# Editing a minibinder against a YqaJ recombinase domain

A methionine in a target loop, touched by two of the binder's helices, marks this site on the YqaJ viral recombinase domain-containing protein from Ruminococcus callidus. All structures and binding changes here are computed predictions, not observations.

Target sequence: MIAEYLGWDVVPGSGARDFHPGDIRSDCHLGECKTHTKTVNDIKFYSRVWNKIQHEAESEMRCPILFADNGTQKIENTWCMLPKRCVNILTLECVHNPDIKCNKSGIVIKHKYMKDTLHYSYAIIVSDFPDVSYPVMIVSLPTFKGILDGDL

Starting binder, 91 residues: SQKDLNMLLPLNFVLDLVAKKLVKKGKMTKKIEKEIEKASKALSNAADSTIASLQGEPPPPGVTKVTDKEAKQVIKDAKKFIKELKKILAQ

Predicted structure:
């Protein structure tokens, strides 16, 4: 679903496990995908998951990216976290004082808040994500595709 | 090109991460630091020039225009250099 939408590769065999629906990659990104077996109300970006994909992506000379949806597995309900430095943000509208909180485990955000706030071409910048020394950015999946394609 | 930009920005991010690990492990030397600074400047310049070109604008002050061929060479050189730095980290 995500790999096909972005035109990225799926790592063979990894997508057959319910635990991780697939490591996906392009020339310049390595992605971890998180979903649920049923619809949930929260989008979760856990520090432990991020640190794992960051180390894997660094070893392959790729930008790490974490995709999370609300269990519907729909493009419009999928959100991305990646380092701010890995994309050109000049065309994006950064959400001022977003109503999210980082703790030592990461970020959990209400899906309704994401739908109501993080419109196409909008981004949330998180400067205090746990255990990283760089700002990360959260965007909708369609926004990320717009960036990659140069539509934004 | 947009494809080049999609490579230049991640490589500069990875270079910074590798540099921080070199410092943390006590393997940063002045020679390595100077080479990293040169590589980082080349990646940043190519990225800024590419962004301006995609917007139909001249490069900003202090940025030298790069062609698509030159951007691809910067990418190739950066990948080679990062591989060398990773070997040092593994020692």
């Amino acid at each position: 679903m995500i790999a096909e939408y972005l035109g990225w590769d799926v790592v063979p065999g990894s997508g057959a496990r319910d635990f991780h629906p697939g490591d996906i990659r392009s020339d310049c990104h390595l992605g971890e995908c998180k979903t649920h077996t049923k619809t949930v109300n929260d989008i979760k970006f856990y520090s432990r998951v991020w640190n794992k994909i960051q180390h894997e992506a660094e070893s392959e000379m790729r930008c790490p990216i974490l995709f999370a949806d609300n269990g519907t597995q729909k493009i419009e309900n999928t959100w991305c976290m990646l380092p701010k430095r890995c994309v050109n943000i000049l065309t994006l509208e950064c959400v001022h004082n977003p109503d999210i909180k980082c703790n030592k485990s990461g970020i959990v955000i209400k899906h309704k808040y994401m739908k109501d706030t993080l419109h196409y071409s909008y981004a949330i910048i998180v400067s205090d994500f746990p255990d990283v020394s760089y700002p990360v950015m959260i965007v909708s999946l369609p926004t990320f595709k717009g960036i990659l394609d140069g539509d934004l | 090109s947009q494809k080049d930009l999609n490579m230049l920005l991640p490589l500069n991010f990875v270079l910074d991460l590798v540099a921080k690990k070199l410092v943390k492990k006590g393997k940063m030397t002045k020679k390595i630091e100077k080479e990293i600074e040169k590589a980082s400047k080349a990646l940043s310049n190519a990225a800024d020039s590419t962004i301006a070109s995609l917007q139909g604008e001249p490069p900003p002050p202090g940025v030298t225009k790069v062609t698509d061929k030159e951007a691809k060479q910067v990418i190739k050189d950066a990948k080679k250099f990062i591989k060398e730095l990773k070997k040092i980290l593994a020692q």

## L5F and F13Y

What do these larger side chains do in helix 1?

Result: The mutant ranks lower. F5 gains contact with target N88, which L5 only grazes. Y13 keeps target P64, R85 and C86 and adds C63, but loses F13's contacts with P83 and Y134. Neither edit can be blamed alone.

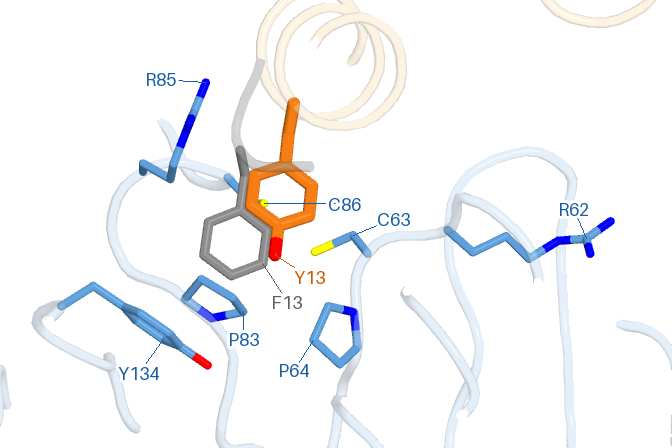
F13Y near target P64, R85 and Y134, with the old side chain gray, the new one orange and target residues blue. In every panel, a dashed line is a polar contact in that particular model; the text goes by what most predictions agree on, which may be fewer bonds.

## I51M

Does unbranched methionine suit this helix 2 position?

Result: The calculation disfavors it. The side chain moves from target N88 to L90, and binder N6 trades its backbone hydrogen bond from target L148 to L152. Compact isoleucine may fit beside N88 better.

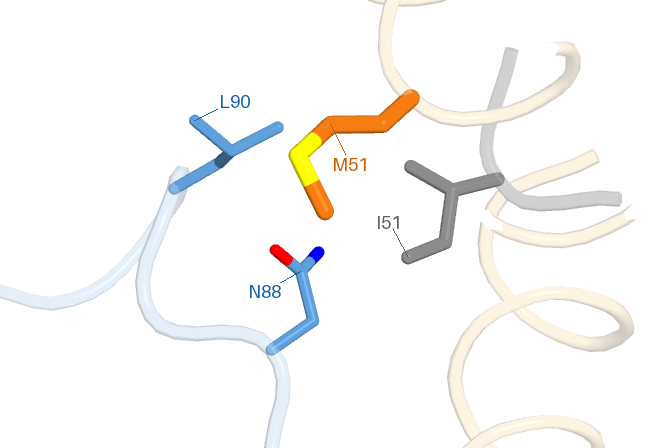
I51M with target N88 and L90.

## P10K and K21F

How does helix 1 take losing one lysine and gaining another?

Result: The pair is predicted to be strongly deleterious, and no reliable pose emerges. Originally, P10 touches target C63 and K21 forms a salt bridge with target E58. A long, charged side chain may not fit proline's spot, though the edits are not separated.

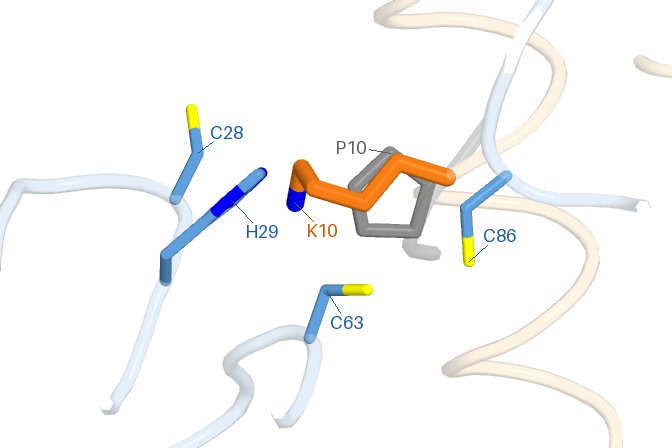
P10K with target C28, H29, C63 and C86.

## L5F and D16E

What if F5 accompanies a longer acid?

Result: This mutant ranks lower. E16 preserves D16's salt bridge to target R85 and F5 again meets target N88, but binder F13 loses target Y134. Both mutants carrying L5F share that loss, which casts suspicion on this edit without isolating it.

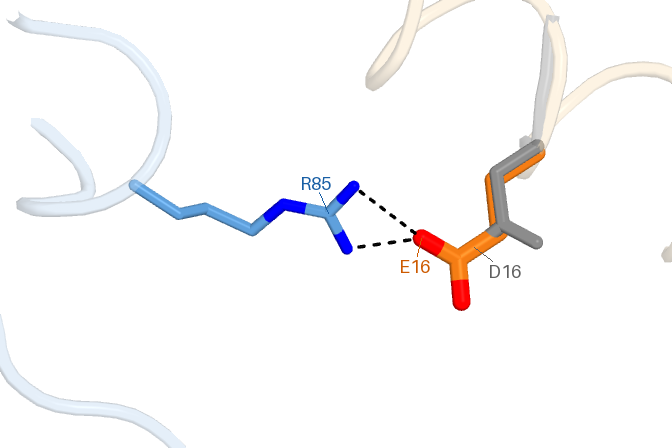
D16E with target R85, the old binder overlaid on the new pose.

## K21L and I51R

What follows from moving a positive charge to helix 2?

Result: The edits are predicted to destabilize the complex. L21 gives up the salt bridge to target E58 and touches M61. R51, like M51 earlier, leaves target N88 for L90. Binder K86 also ends up near target R62, a potentially repulsive pairing.

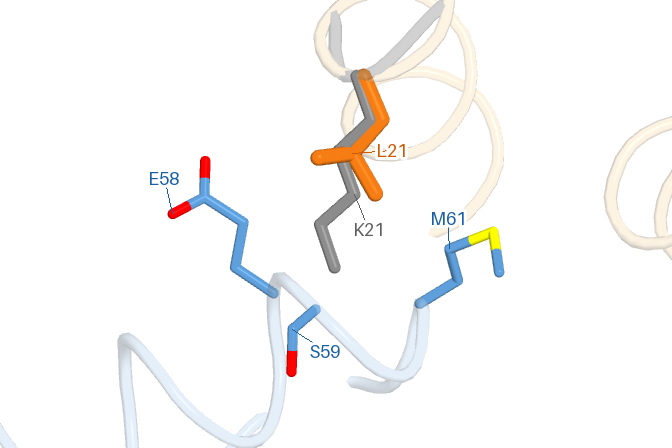
K21L with target E58, S59 and M61, the old binder overlaid on the new pose.

## F13K and K20R

Can these helix 1 positions take lysine and arginine?

Result: The mutant ranks far lower and has no trustworthy pose. It replaces K20, which hydrogen-bonds to target S133, and the F13 ring. A positive charge in that largely nonpolar pocket, beside target R85, is the likelier problem.

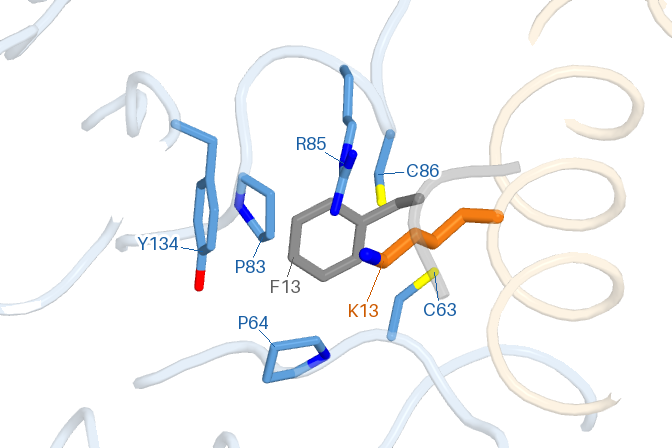
F13K with target P64, P83, R85 and Y134.

## F13V and K83A

How do smaller side chains fare in helices 1 and 3?

Result: They are disfavored by the calculation. V13 touches target C63, R85 and C86 but falls short of P64, P83 and Y134. A83 loses lysine's contact with target M61. Either loss of packing could contribute.

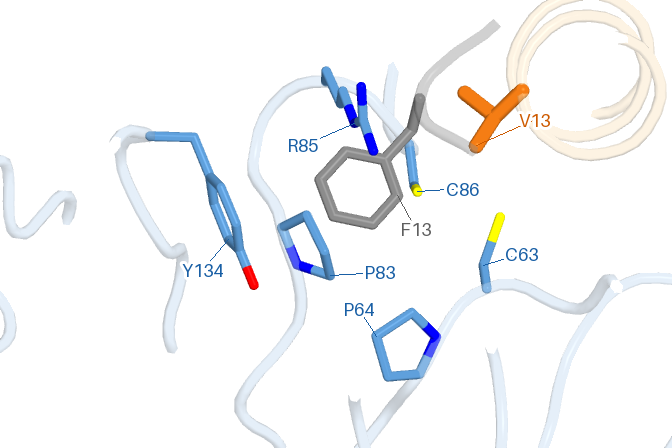
F13V with target C63, P64, R85 and Y134.

## K21E

What does reversing this charge do?

Result: The edit is predicted to be neutral, and the starting design remains the current lead. The salt bridge with target E58 becomes a meeting of like charges, so that bridge apparently contributes little, perhaps because water screens it.

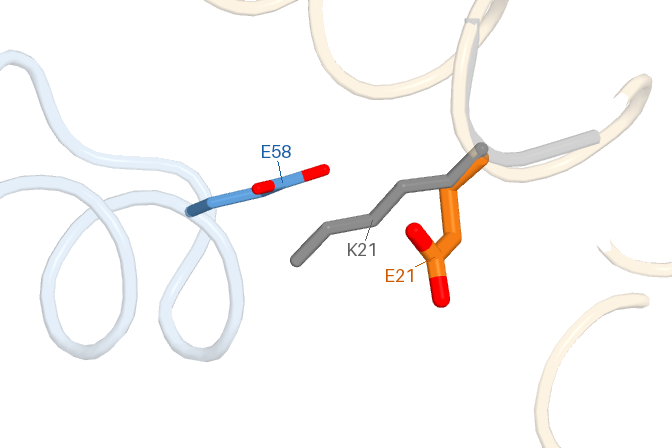
K21E with target E58, the old binder overlaid on the new pose.

## N6D

Is an acid interchangeable with this helix 1 amide?

Result: The ranking is essentially unchanged, and the edit is not kept. D6 loses the hydrogen bond to the backbone of target L148 and only brushes C28 and L148. That bond seems dispensable.

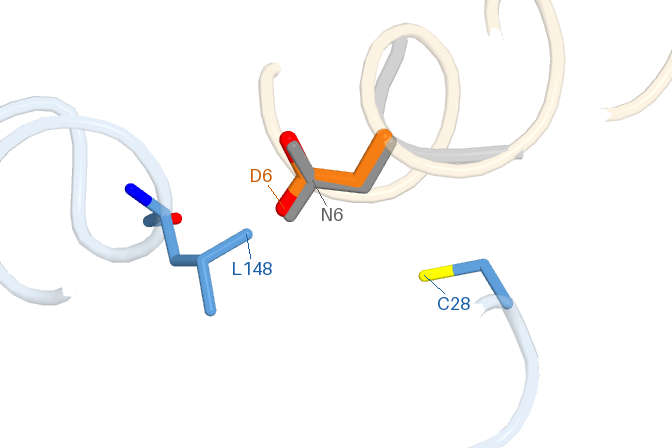
N6D with target C28 and L148.

## K83H

How does histidine compare with lysine in helix 3?

Result: The calculation has no clear preference, so K83 stays. Both side chains rest against target M61, suggesting that a ring can stand in for lysine's hydrocarbon stem.

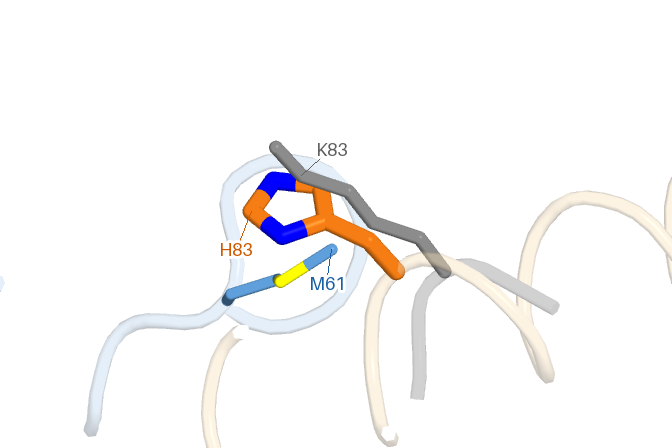
K83H with target M61.

## L17Q

What happens when this helix 1 leucine turns polar?

Result: The edit is predicted to be beneficial, and the mutant becomes the current lead. L17 lies against target Q54 and E58, whereas Q17 meets Y134. Binder P10 also gains target C28 and C86. Glutamine may suit these polar surroundings better and let the helix settle closer.

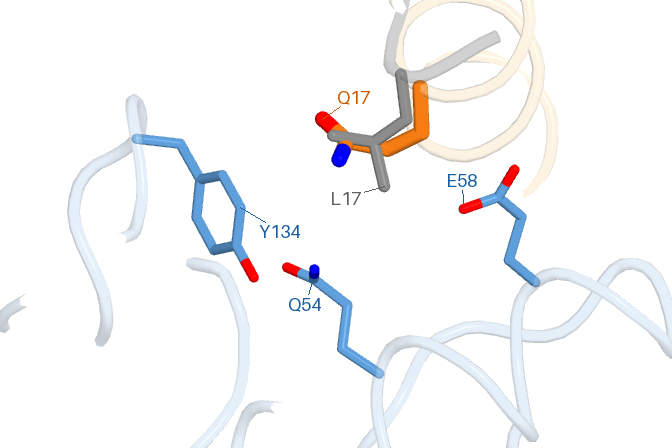
L17Q with target Q54, E58 and Y134.

## F13A

With Q17 in place, is a methyl group enough at position 13?

Result: Alanine is predicted to destabilize the complex greatly. Of the ring's target partners, only R85 remains, and binder K20 loses its hydrogen bond to target S133. This lone edit points to the ring as an anchor.

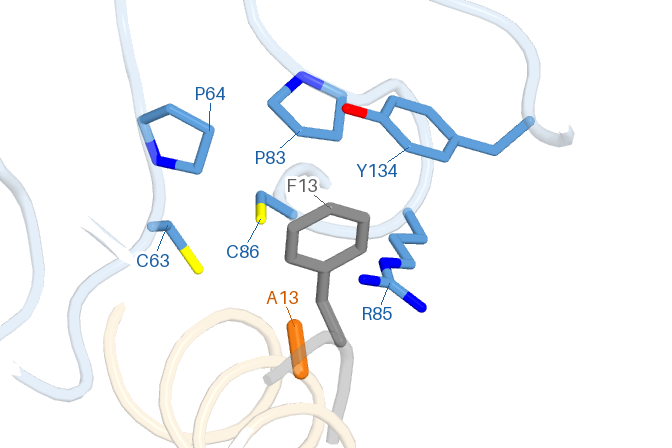
F13A with target P64, P83, R85 and Y134.

## L9M and F13I

Do different hydrophobic shapes work along helix 1?

Result: The mutant ranks far below the current lead, with no dependable pose. It alters both the anchor and L9, which lies along target C86, V87 and N88. Branched isoleucine probably imitates a flat ring poorly, but methionine may share the blame.

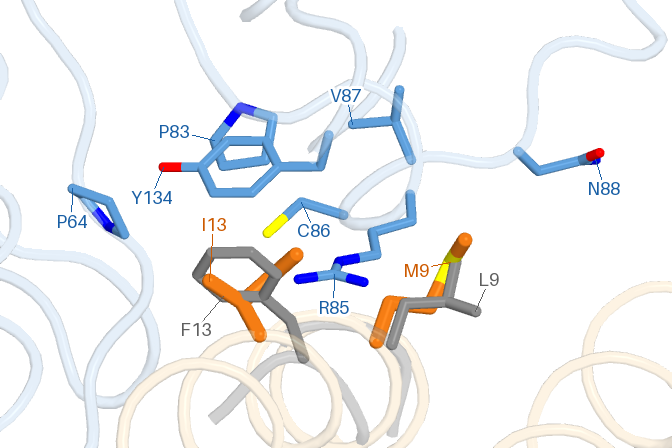
F13I and L9M with target P64, C86, N88 and Y134.

## F13Y and K86L

How does Y13 behave alongside Q17 and a helix 3 leucine?

Result: The calculation favors this mutant, which becomes the current lead. Y13 keeps all of F13's target contacts and hydrogen-bonds to target E58 and Y134. L86 touches target S59, as K86 does, without the charge. Binder K21 gains a hydrogen bond to target H55, and binder K79 reaches M61.

Tyrosine's different showing beside F5 and L17 suggests that context matters, although its contribution here cannot be separated from leucine's.

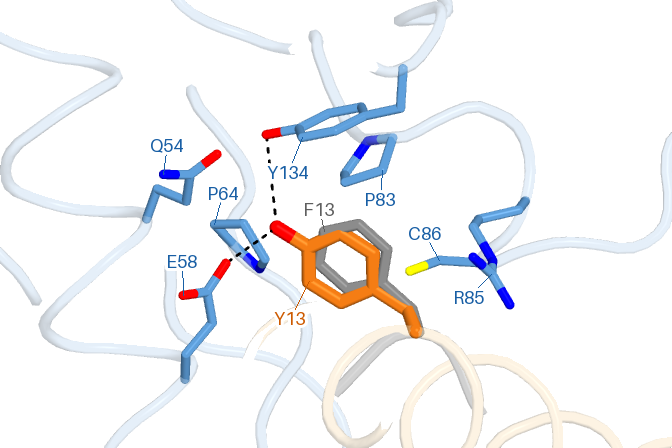
F13Y with target E58, P64, R85 and Y134.

## L5Y and I82F

What do aromatic rings do at these helix 1 and helix 3 positions?

Result: The pair is predicted to be strongly deleterious. Y5 contacts target N88 while binder I51 loses it, and the hydrogen bond from binder K21 to target H55 disappears. F82 touches target M61, as I82 does. Crowding is plausible, but the contacts do not explain so large a drop.

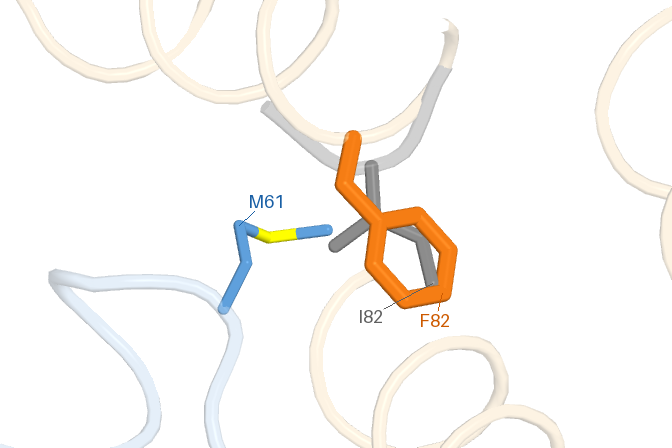
I82F with target M61, the old binder overlaid on the new pose.

## What this target wants

The best design carries F13Y, L17Q and K86L. It ranks far above the start, with a confidently predicted interface.

Final binder: SQKDLNMLLPLNYVLDQVAKKLVKKGKMTKKIEKEIEKASKALSNAADSTIASLQGEPPPPGVTKVTDKEAKQVIKDAKKFIKELLKILAQ

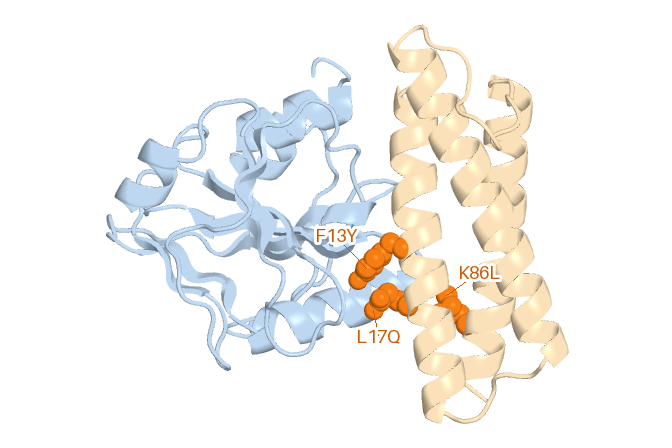
The final complex, target pale blue and binder pale orange, with the changed side chains as orange spheres.

The predictions favor an aromatic anchor at binder position 13, against target P64, P83, R85, C86 and Y134. Polar Q17 beside it is preferred to leucine, and in the final model both Y13 and Q17 hydrogen-bond to target E58.

The best design also keeps nonpolar L9 and P10 near target C86 and C63, acidic D16 at target R85, and compact I51 at target N88. Binder V14, K79, I82 and K83 offer hydrocarbon surface to target M61, with L86 nearby on target S59. Positions 6, 21 and 83 each tolerate the single edit tried there.

The calculations argue against small, branched or charged residues at 13 and longer ones at 51. Every mutant with a ring at 5 also ranks lower, as do those with K10 or F82, though these edits never appear alone.